# Shaping a nanobody against a DUF3168 domain-containing protein

The starting design is a 112-residue nanobody, modelled with all three CDR loops and part of its framework against the strands and loops of the target, a DUF3168 domain-containing protein.

Starting nanobody: EVQLVESGGGLVQAGGSLRLSCVASGINIEIAMMAWYRQPPGNERDWVATIISGDIQYADSVKGRFTVSRDNAKNTLYLQMNSLEPEDTATYYCWDFPHRIWGQGTLVTVSS

Target: MMDAQQSLFTGLKMKIEALGLSVYDGGMPSEDEPYPFVYLADNTMRDMMVKGSGIGTVSQNIHVWQNDSKKRGTLSRIAAEVMEVCREFEEYGGTGYTLRSLSQKIISDNSTAEPLMHAIIEAEYYYS

Modelled complex:
């Protein structure tokens, strides 16, 4: 049985993959993996041991990278789809989730000849 | 322009230690997805370790012996290698996945 932290990671990964996106979770993707790609990092759990024991929060950062030239998969559209997955996520592996906060930061990266766009999405849930 | 420059390689006896550096420019190493790879003589590159933001993963062959760390102020990624074995002999590379940029590599030779 997966704990609340693992269930969030696995459940979000599966739902994002269902959008047709490649998701990386700890190994290295192949050198030739196309854009856009997603990786899940910084999964954090806080146990709310003060009153109401057995309640806490868990969060997941989701990173999306896109090159600037992709017409079909603009970063803003892809990030919006990932955000919608996070909004709809309510249960996985016997654990229930209620969205506490959801934020997005988009960064333009012009440090290479081919410009990149980088979205960082943080989703935080109460779990039960 | 993204650049990665490895240094710190050299000759070391088995059982010894060595720290490699990868100085990055043009990326923010604090939020980067980066890796260490190594290429033994006459062989393909092998994955050594990955750091994604605060999460670090190691290949089984180096777990417990190698440690990745970073210094955000110097924009530098480190690989601390302890208990070195002759099979650790390789050219070591750092790699930035989102930008698809490799460093030039630094040679580590472990003698028996």

Numbering runs sequentially along each chain and follows no antibody scheme. The binder's CDR1 and CDR2 meet the target around Y39, A41 and D42. CDR3 reaches from target E31 and E33 across F37 and W65 to D109 and S111, while the binder's framework residues Y37 and W47 rest on target M28.

All structures and outcomes are computed, each effect being a change in a predicted interface's score that no experiment has confirmed. Each design is compared with the reference, the best design so far, beginning with the starting nanobody.

## CDR3 and the target's loops

What happens when H99Y puts a larger aromatic ring in CDR3?

Result: The design is far inferior by the score. Binder H99 lies against target W65, D109, T112 and L116 and hydrogen-bonds to D109 and S111. Tyrosine may be too long to make those bonds, but its placement is too uncertain to tell.

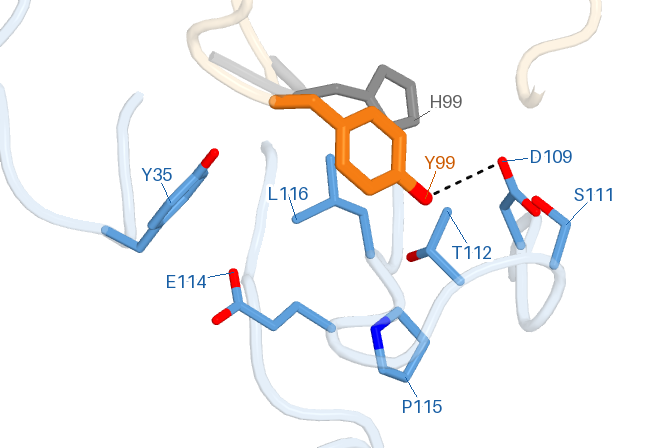
H99Y near target D109, S111 and L116, with the old side chain gray, the new one orange and target residues blue. Each close-up shows one of several predicted models, with close polar atoms joined by dashes; the text counts only contacts that most of the models share.

How does F97E, which brings an acid into the same loop, compare?

Result: It too is far inferior by the score. Binder F97 sits against target P29, E33 and F37, while the glutamate has no reliable modelled position. Losing a nonpolar ring and putting negative charge near E33 are both plausible costs.

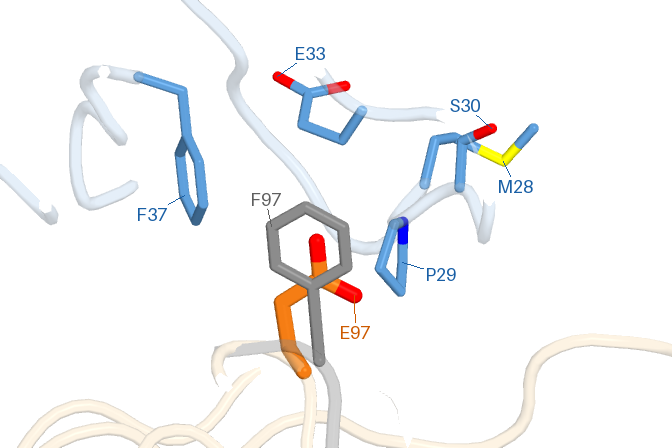
F97E beside target P29, E33 and F37.

## Around the target's strands

In CDR2, what follows when I52F exchanges a branched side chain for a ring?

Result: The score rates this design inferior. F52 keeps the isoleucine's contacts with target Y39 and A41 and adds H63, but binder I31, P98 and H99 lose contacts elsewhere. The bulkier ring may shift how the nanobody sits.

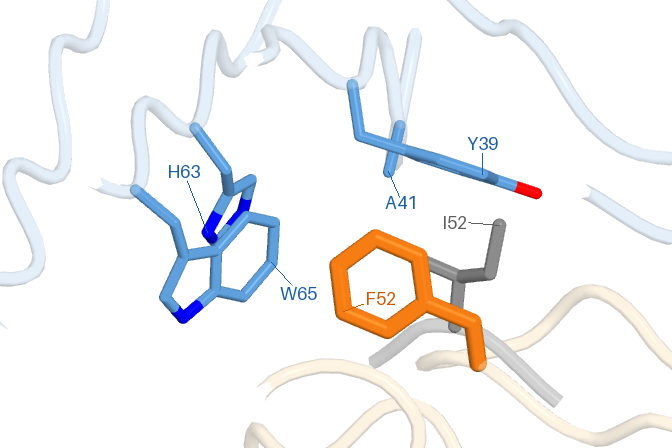
I52F among target Y39, A41, H63 and W65.

What does Q57H do further along CDR2?

Result: The score is essentially unchanged. Histidine stays against target G26 and adds a hydrogen bond to Y39, while binder S53 loses its bond to target D42. Gains and losses may cancel, and the edit is not kept.

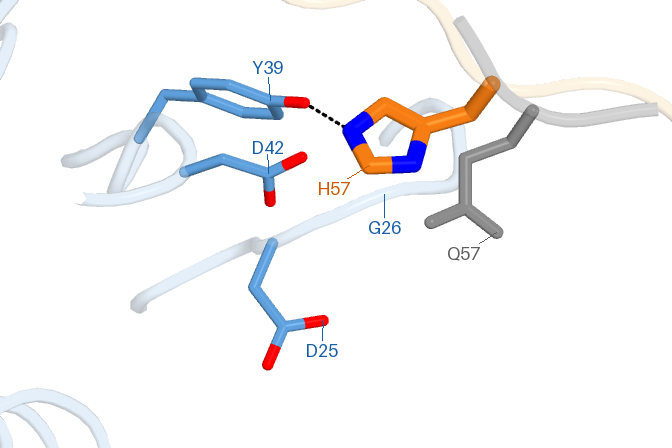
Q57H with target G26, Y39 and D42.

Back in CDR3, how does the polar, flexible replacement H99Q fare?

Result: This design is inferior by the score. Glutamine hydrogen-bonds to target T112 but gives up the histidine's bonds to D109 and S111 and its contact with W65 and L116. Taken with H99Y, this suggests that neither polarity nor a ring alone is enough here.

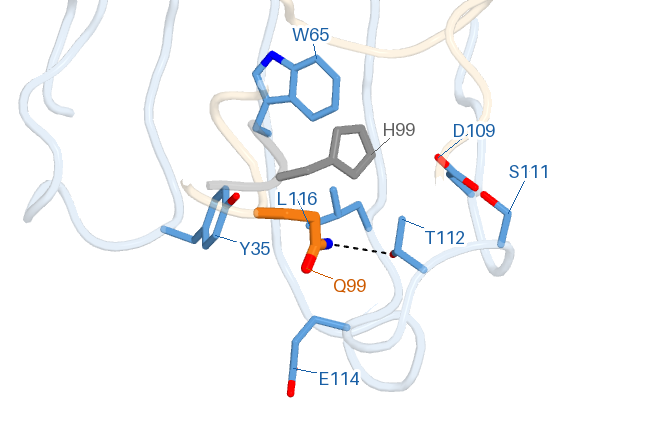
H99Q near target W65, D109, S111 and T112.

What if S53P places a proline in CDR2?

Result: By the score, it is inferior. Binder S53 hydrogen-bonds to target D42, whereas proline has no donor and only grazes H63. The missing bond and a constrained backbone could both contribute.

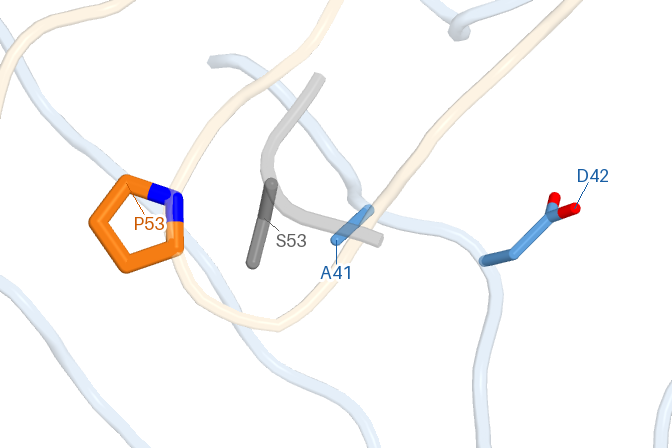
S53P beside target A41 and D42.

Next door, what comes of adding a side chain with G54N?

Result: The design is about level with the reference and is not kept. Glycine scarcely reaches target D42, and asparagine hydrogen-bonds to it, while the backbone bond from binder I31 to target Y39 disappears. A new hydrogen bond need not bring a net gain.

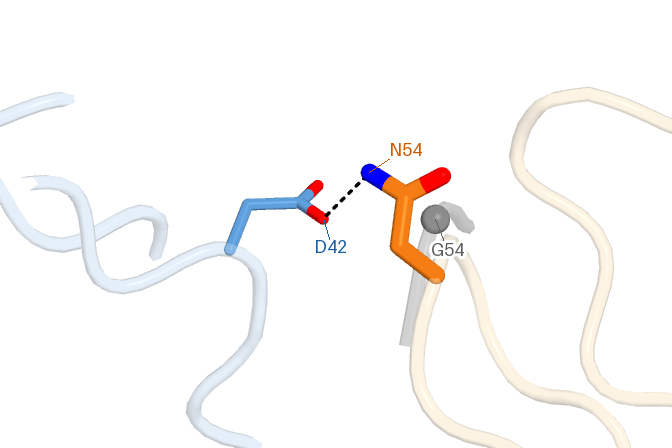
G54N next to target D42.

How does CDR2 respond to the positive charge of I52K?

Result: The lysine design is inferior by the score. Its pose is uncertain, so its contacts cannot be read. A charged group is probably a poor substitute for isoleucine's hydrocarbon against target Y39 and A41.

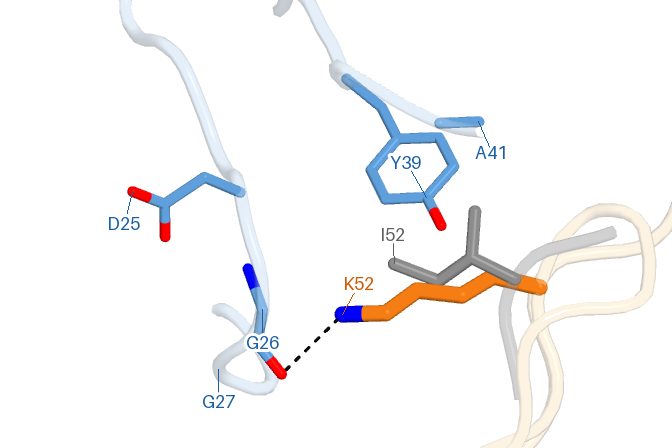
I52K with target G26, Y39 and A41.

## Target Y39 and the loop from G26 to P29

What is the effect of shortening a CDR1 side chain with M33V?

Result: The score hardly moves, and methionine stays. Binder M33 touches target P29 and Y39, and valine retains only Y39. The contact with P29 therefore seems dispensable for this residue.

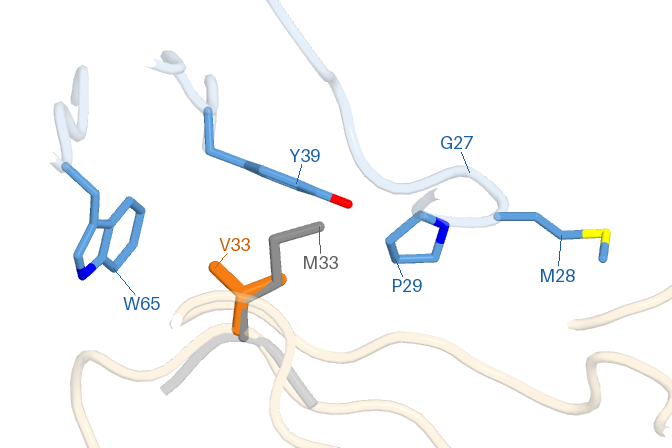
M33V near target P29 and Y39.

And what of shortening a CDR2 side chain with Q57T?

Result: This design is superior by the score and becomes the reference. Threonine rests on target G26 as glutamine does, and also hydrogen-bonds to its backbone. Glycine offers only main-chain atoms for bonding, and a short hydroxyl-bearing side chain seems well placed to use them. Histidine's bond to target Y39 brings no such gain, so geometry probably matters.

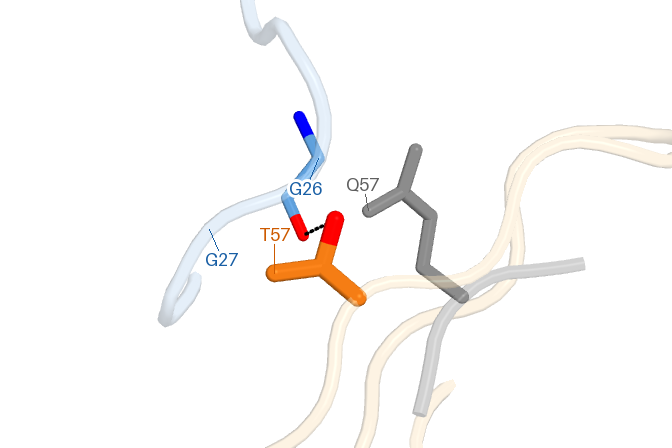
Q57T beside target G26 and G27.

With T57 in place, how does M33L in CDR1 compare?

Result: The score finds it superior, and the reference now carries Q57T/M33L. In the preceding reference, methionine touches target Y24 and Y39; leucine nestles among M28, F37, Y39 and W65. Binder I31 also gains contact with target I107, H118 and I120, although binder V2 and I31 lose backbone hydrogen bonds and W47 leaves target M28. Leucine's branched tip, reaching further than valine's, plausibly fits this largely aromatic patch and helps CDR1 settle.

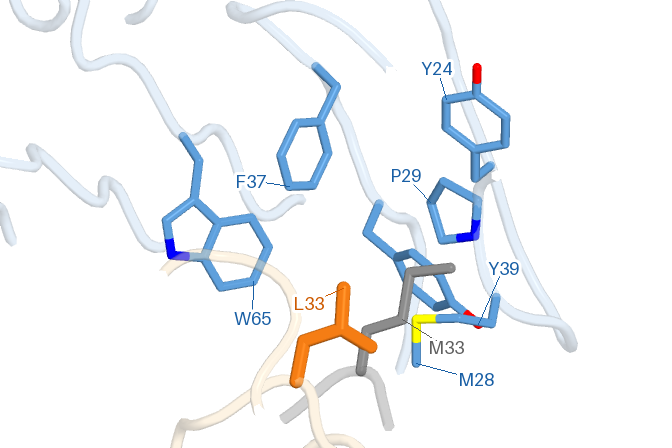
M33L among target M28, F37, Y39 and W65.

## The target loop from E31 to Y35

What happens in CDR3 when R100K swaps one positive side chain for another?

Result: The design is far inferior by the score. Both residues hydrogen-bond to the backbone of target E31 and E33, but lysine lacks arginine's contact with Y35. Binder T57 also loses its bond to target G26. Arginine's flat guanidinium group suits aromatic neighbours, so shape may matter here beyond charge.

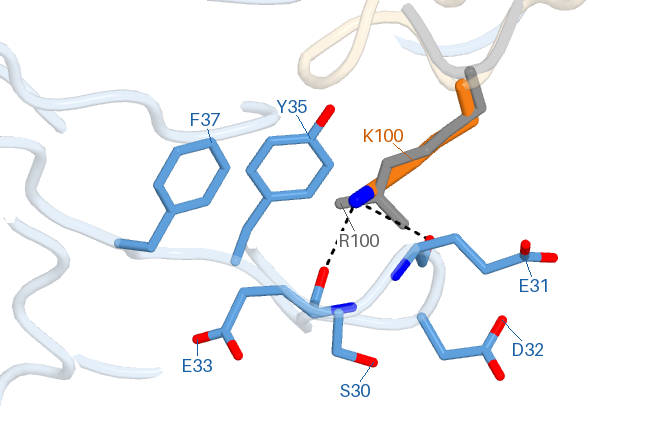
R100K with target E31, E33 and Y35.

## The surface around target D42 and W65

How does trimming a CDR2 side chain with I52A turn out?

Result: By the score, this is a far inferior design. In the current reference, binder I52 spans target Y39, A41, H63 and W65. Alanine reaches only Y39 and H63, and binder S53 and G54 lose their bonds to target D42. Since phenylalanine and lysine also fall short, the site appears to prefer a medium-sized aliphatic group.

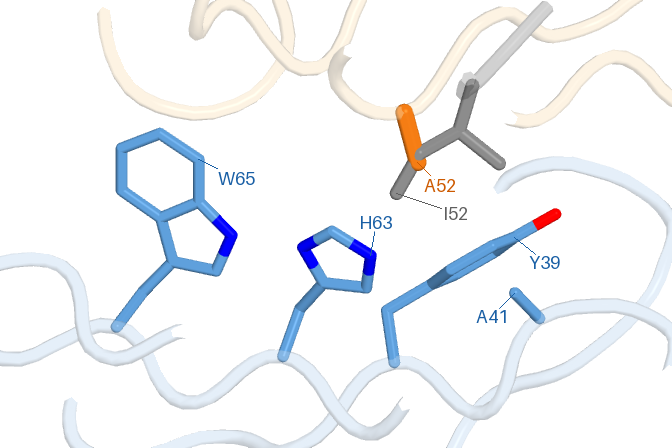
I52A among target Y39, A41, H63 and W65.

What does S53E, a longer and acidic side chain, do one position along?

Result: It is far inferior to the reference by the score. The serine's bond to target D42 is gone, and glutamate only brushes H63 and I120. Binder I31 and L33 lose some packing too. Repulsion from D42 and the added length are both reasonable explanations.

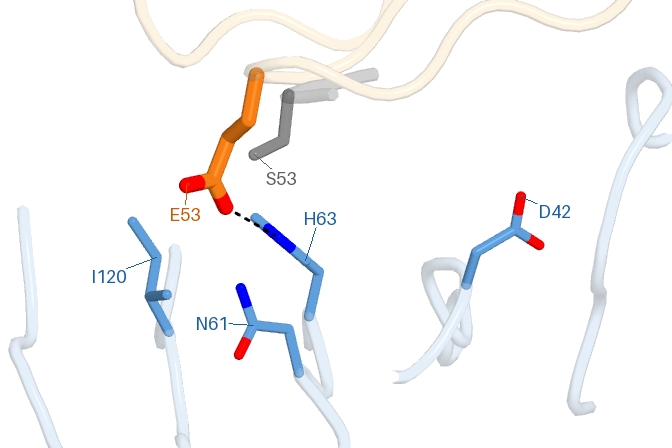
S53E near target D42, H63 and I120.

What if D55Q removes a negative charge from CDR2?

Result: The two designs score about alike, so aspartate stays. Both residues lie against target A41 and hydrogen-bond to the backbone of D42. The edit removes a like charge near D42 and adds a bond from the binder's backbone, while binder T50 leaves target G27. These contacts do not readily explain the absence of a gain.

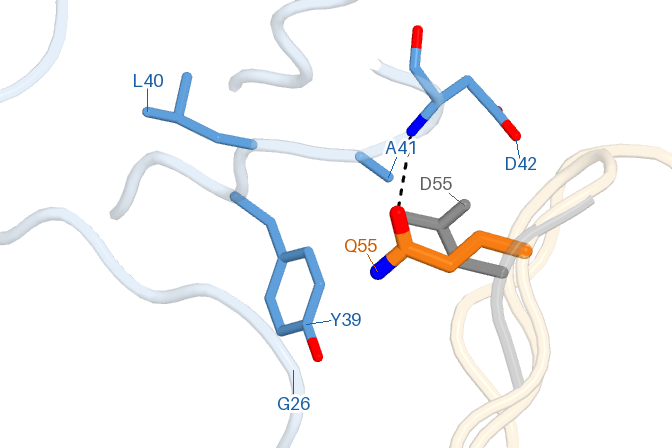
D55Q beside target A41 and D42.

How does CDR1 take the much larger side chain of L33W?

Result: The design is on a par with the reference, which keeps leucine. Tryptophan retains the leucine's partners and adds target Y24 and P29, but binder I31, T50 and I52 each give up some packing. The site seems to have room for bulk, perhaps at its neighbours' expense.

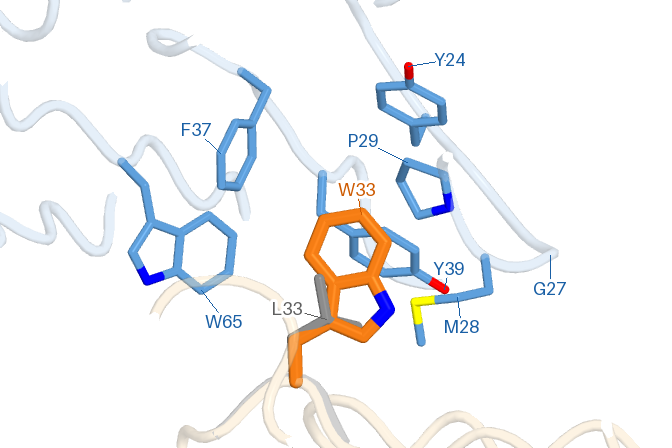
L33W among target Y24, M28, P29, F37, Y39 and W65.

What does S53P do now that the reference carries Q57T/M33L?

Result: Here it is far inferior by the score. Proline again forfeits the bond to target D42 and makes only glancing contact with H63. Binder T50 shifts partners, and I31 loses target H118 and I120. Every replacement tried for S53 removes its bond to D42, which suggests that the small hydroxyl is important.

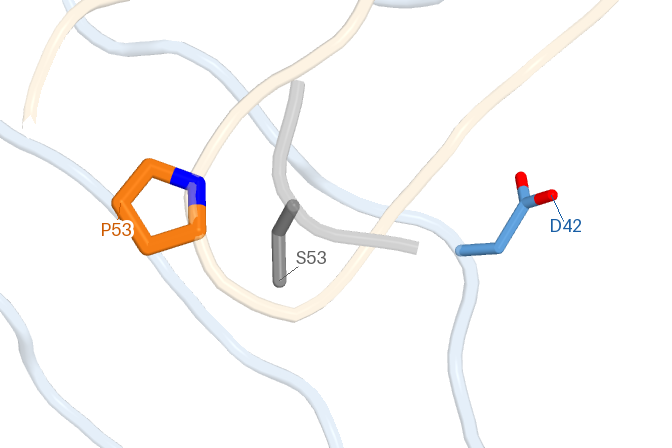
S53P next to target D42.

What follows when P98A takes a proline out of CDR3?

Result: The score marks this design as far inferior. Binder P98 presses against target W65 and hydrogen-bonds through its backbone to Y35. Alanine merely skims Y35, T112 and L116, and binder I31 loses packing as well. Proline probably supplies both a contact surface and a useful loop shape.

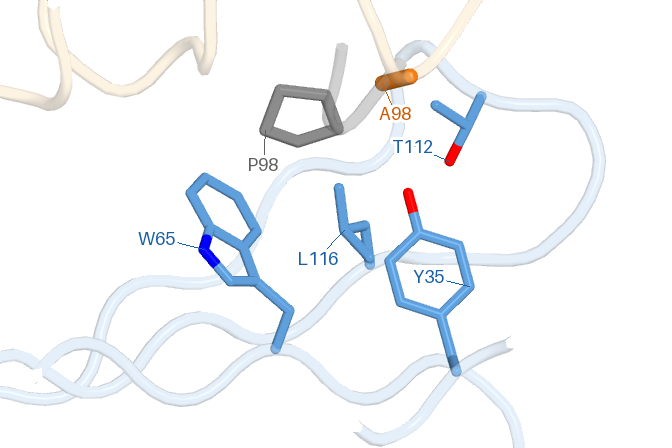
P98A with target Y35, W65, T112 and L116.

## The whole interface

The best design overall carries Q57T/M33L and is far superior to the starting nanobody by the score, with a confidently predicted interface.

Final nanobody: EVQLVESGGGLVQAGGSLRLSCVASGINIEIALMAWYRQPPGNERDWVATIISGDITYADSVKGRFTVSRDNAKNTLYLQMNSLEPEDTATYYCWDFPHRIWGQGTLVTVSS

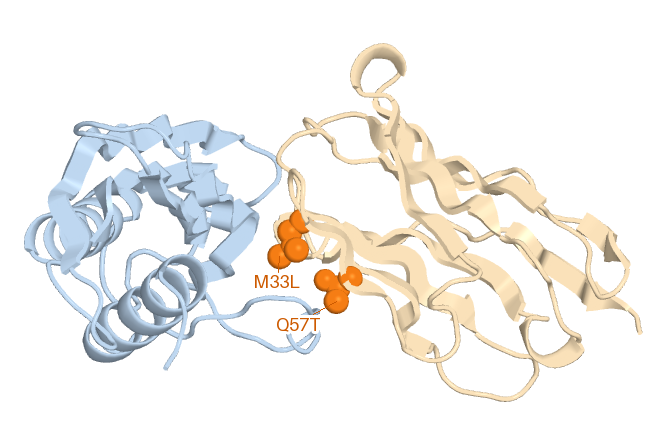
The final complex, with the target pale blue, the binder pale orange and the edited side chains L33 and T57 as orange spheres.

The predictions favor nonpolar side chains over the target's aromatic patch at F37, Y39 and W65: leucine at binder position 33, where tryptophan does about as well, and isoleucine at 52. Beside these they favor small hydroxyl side chains, with binder S53 bonding to target D42 and binder T57 to the backbone of target G26. Binder positions 54 and 55 tolerate the amides tried.

In CDR3, they favor keeping F97 against target P29 and F37, P98 against target W65, H99 bonded to target D109 and S111, and R100 along target E31, E33 and Y35. The changes to avoid, by these predictions, are acids at binder positions 53 and 97, proline at 53, alanine at 98, a tiny, aromatic or positive side chain at 52, and even seemingly conservative replacements at 99 and 100.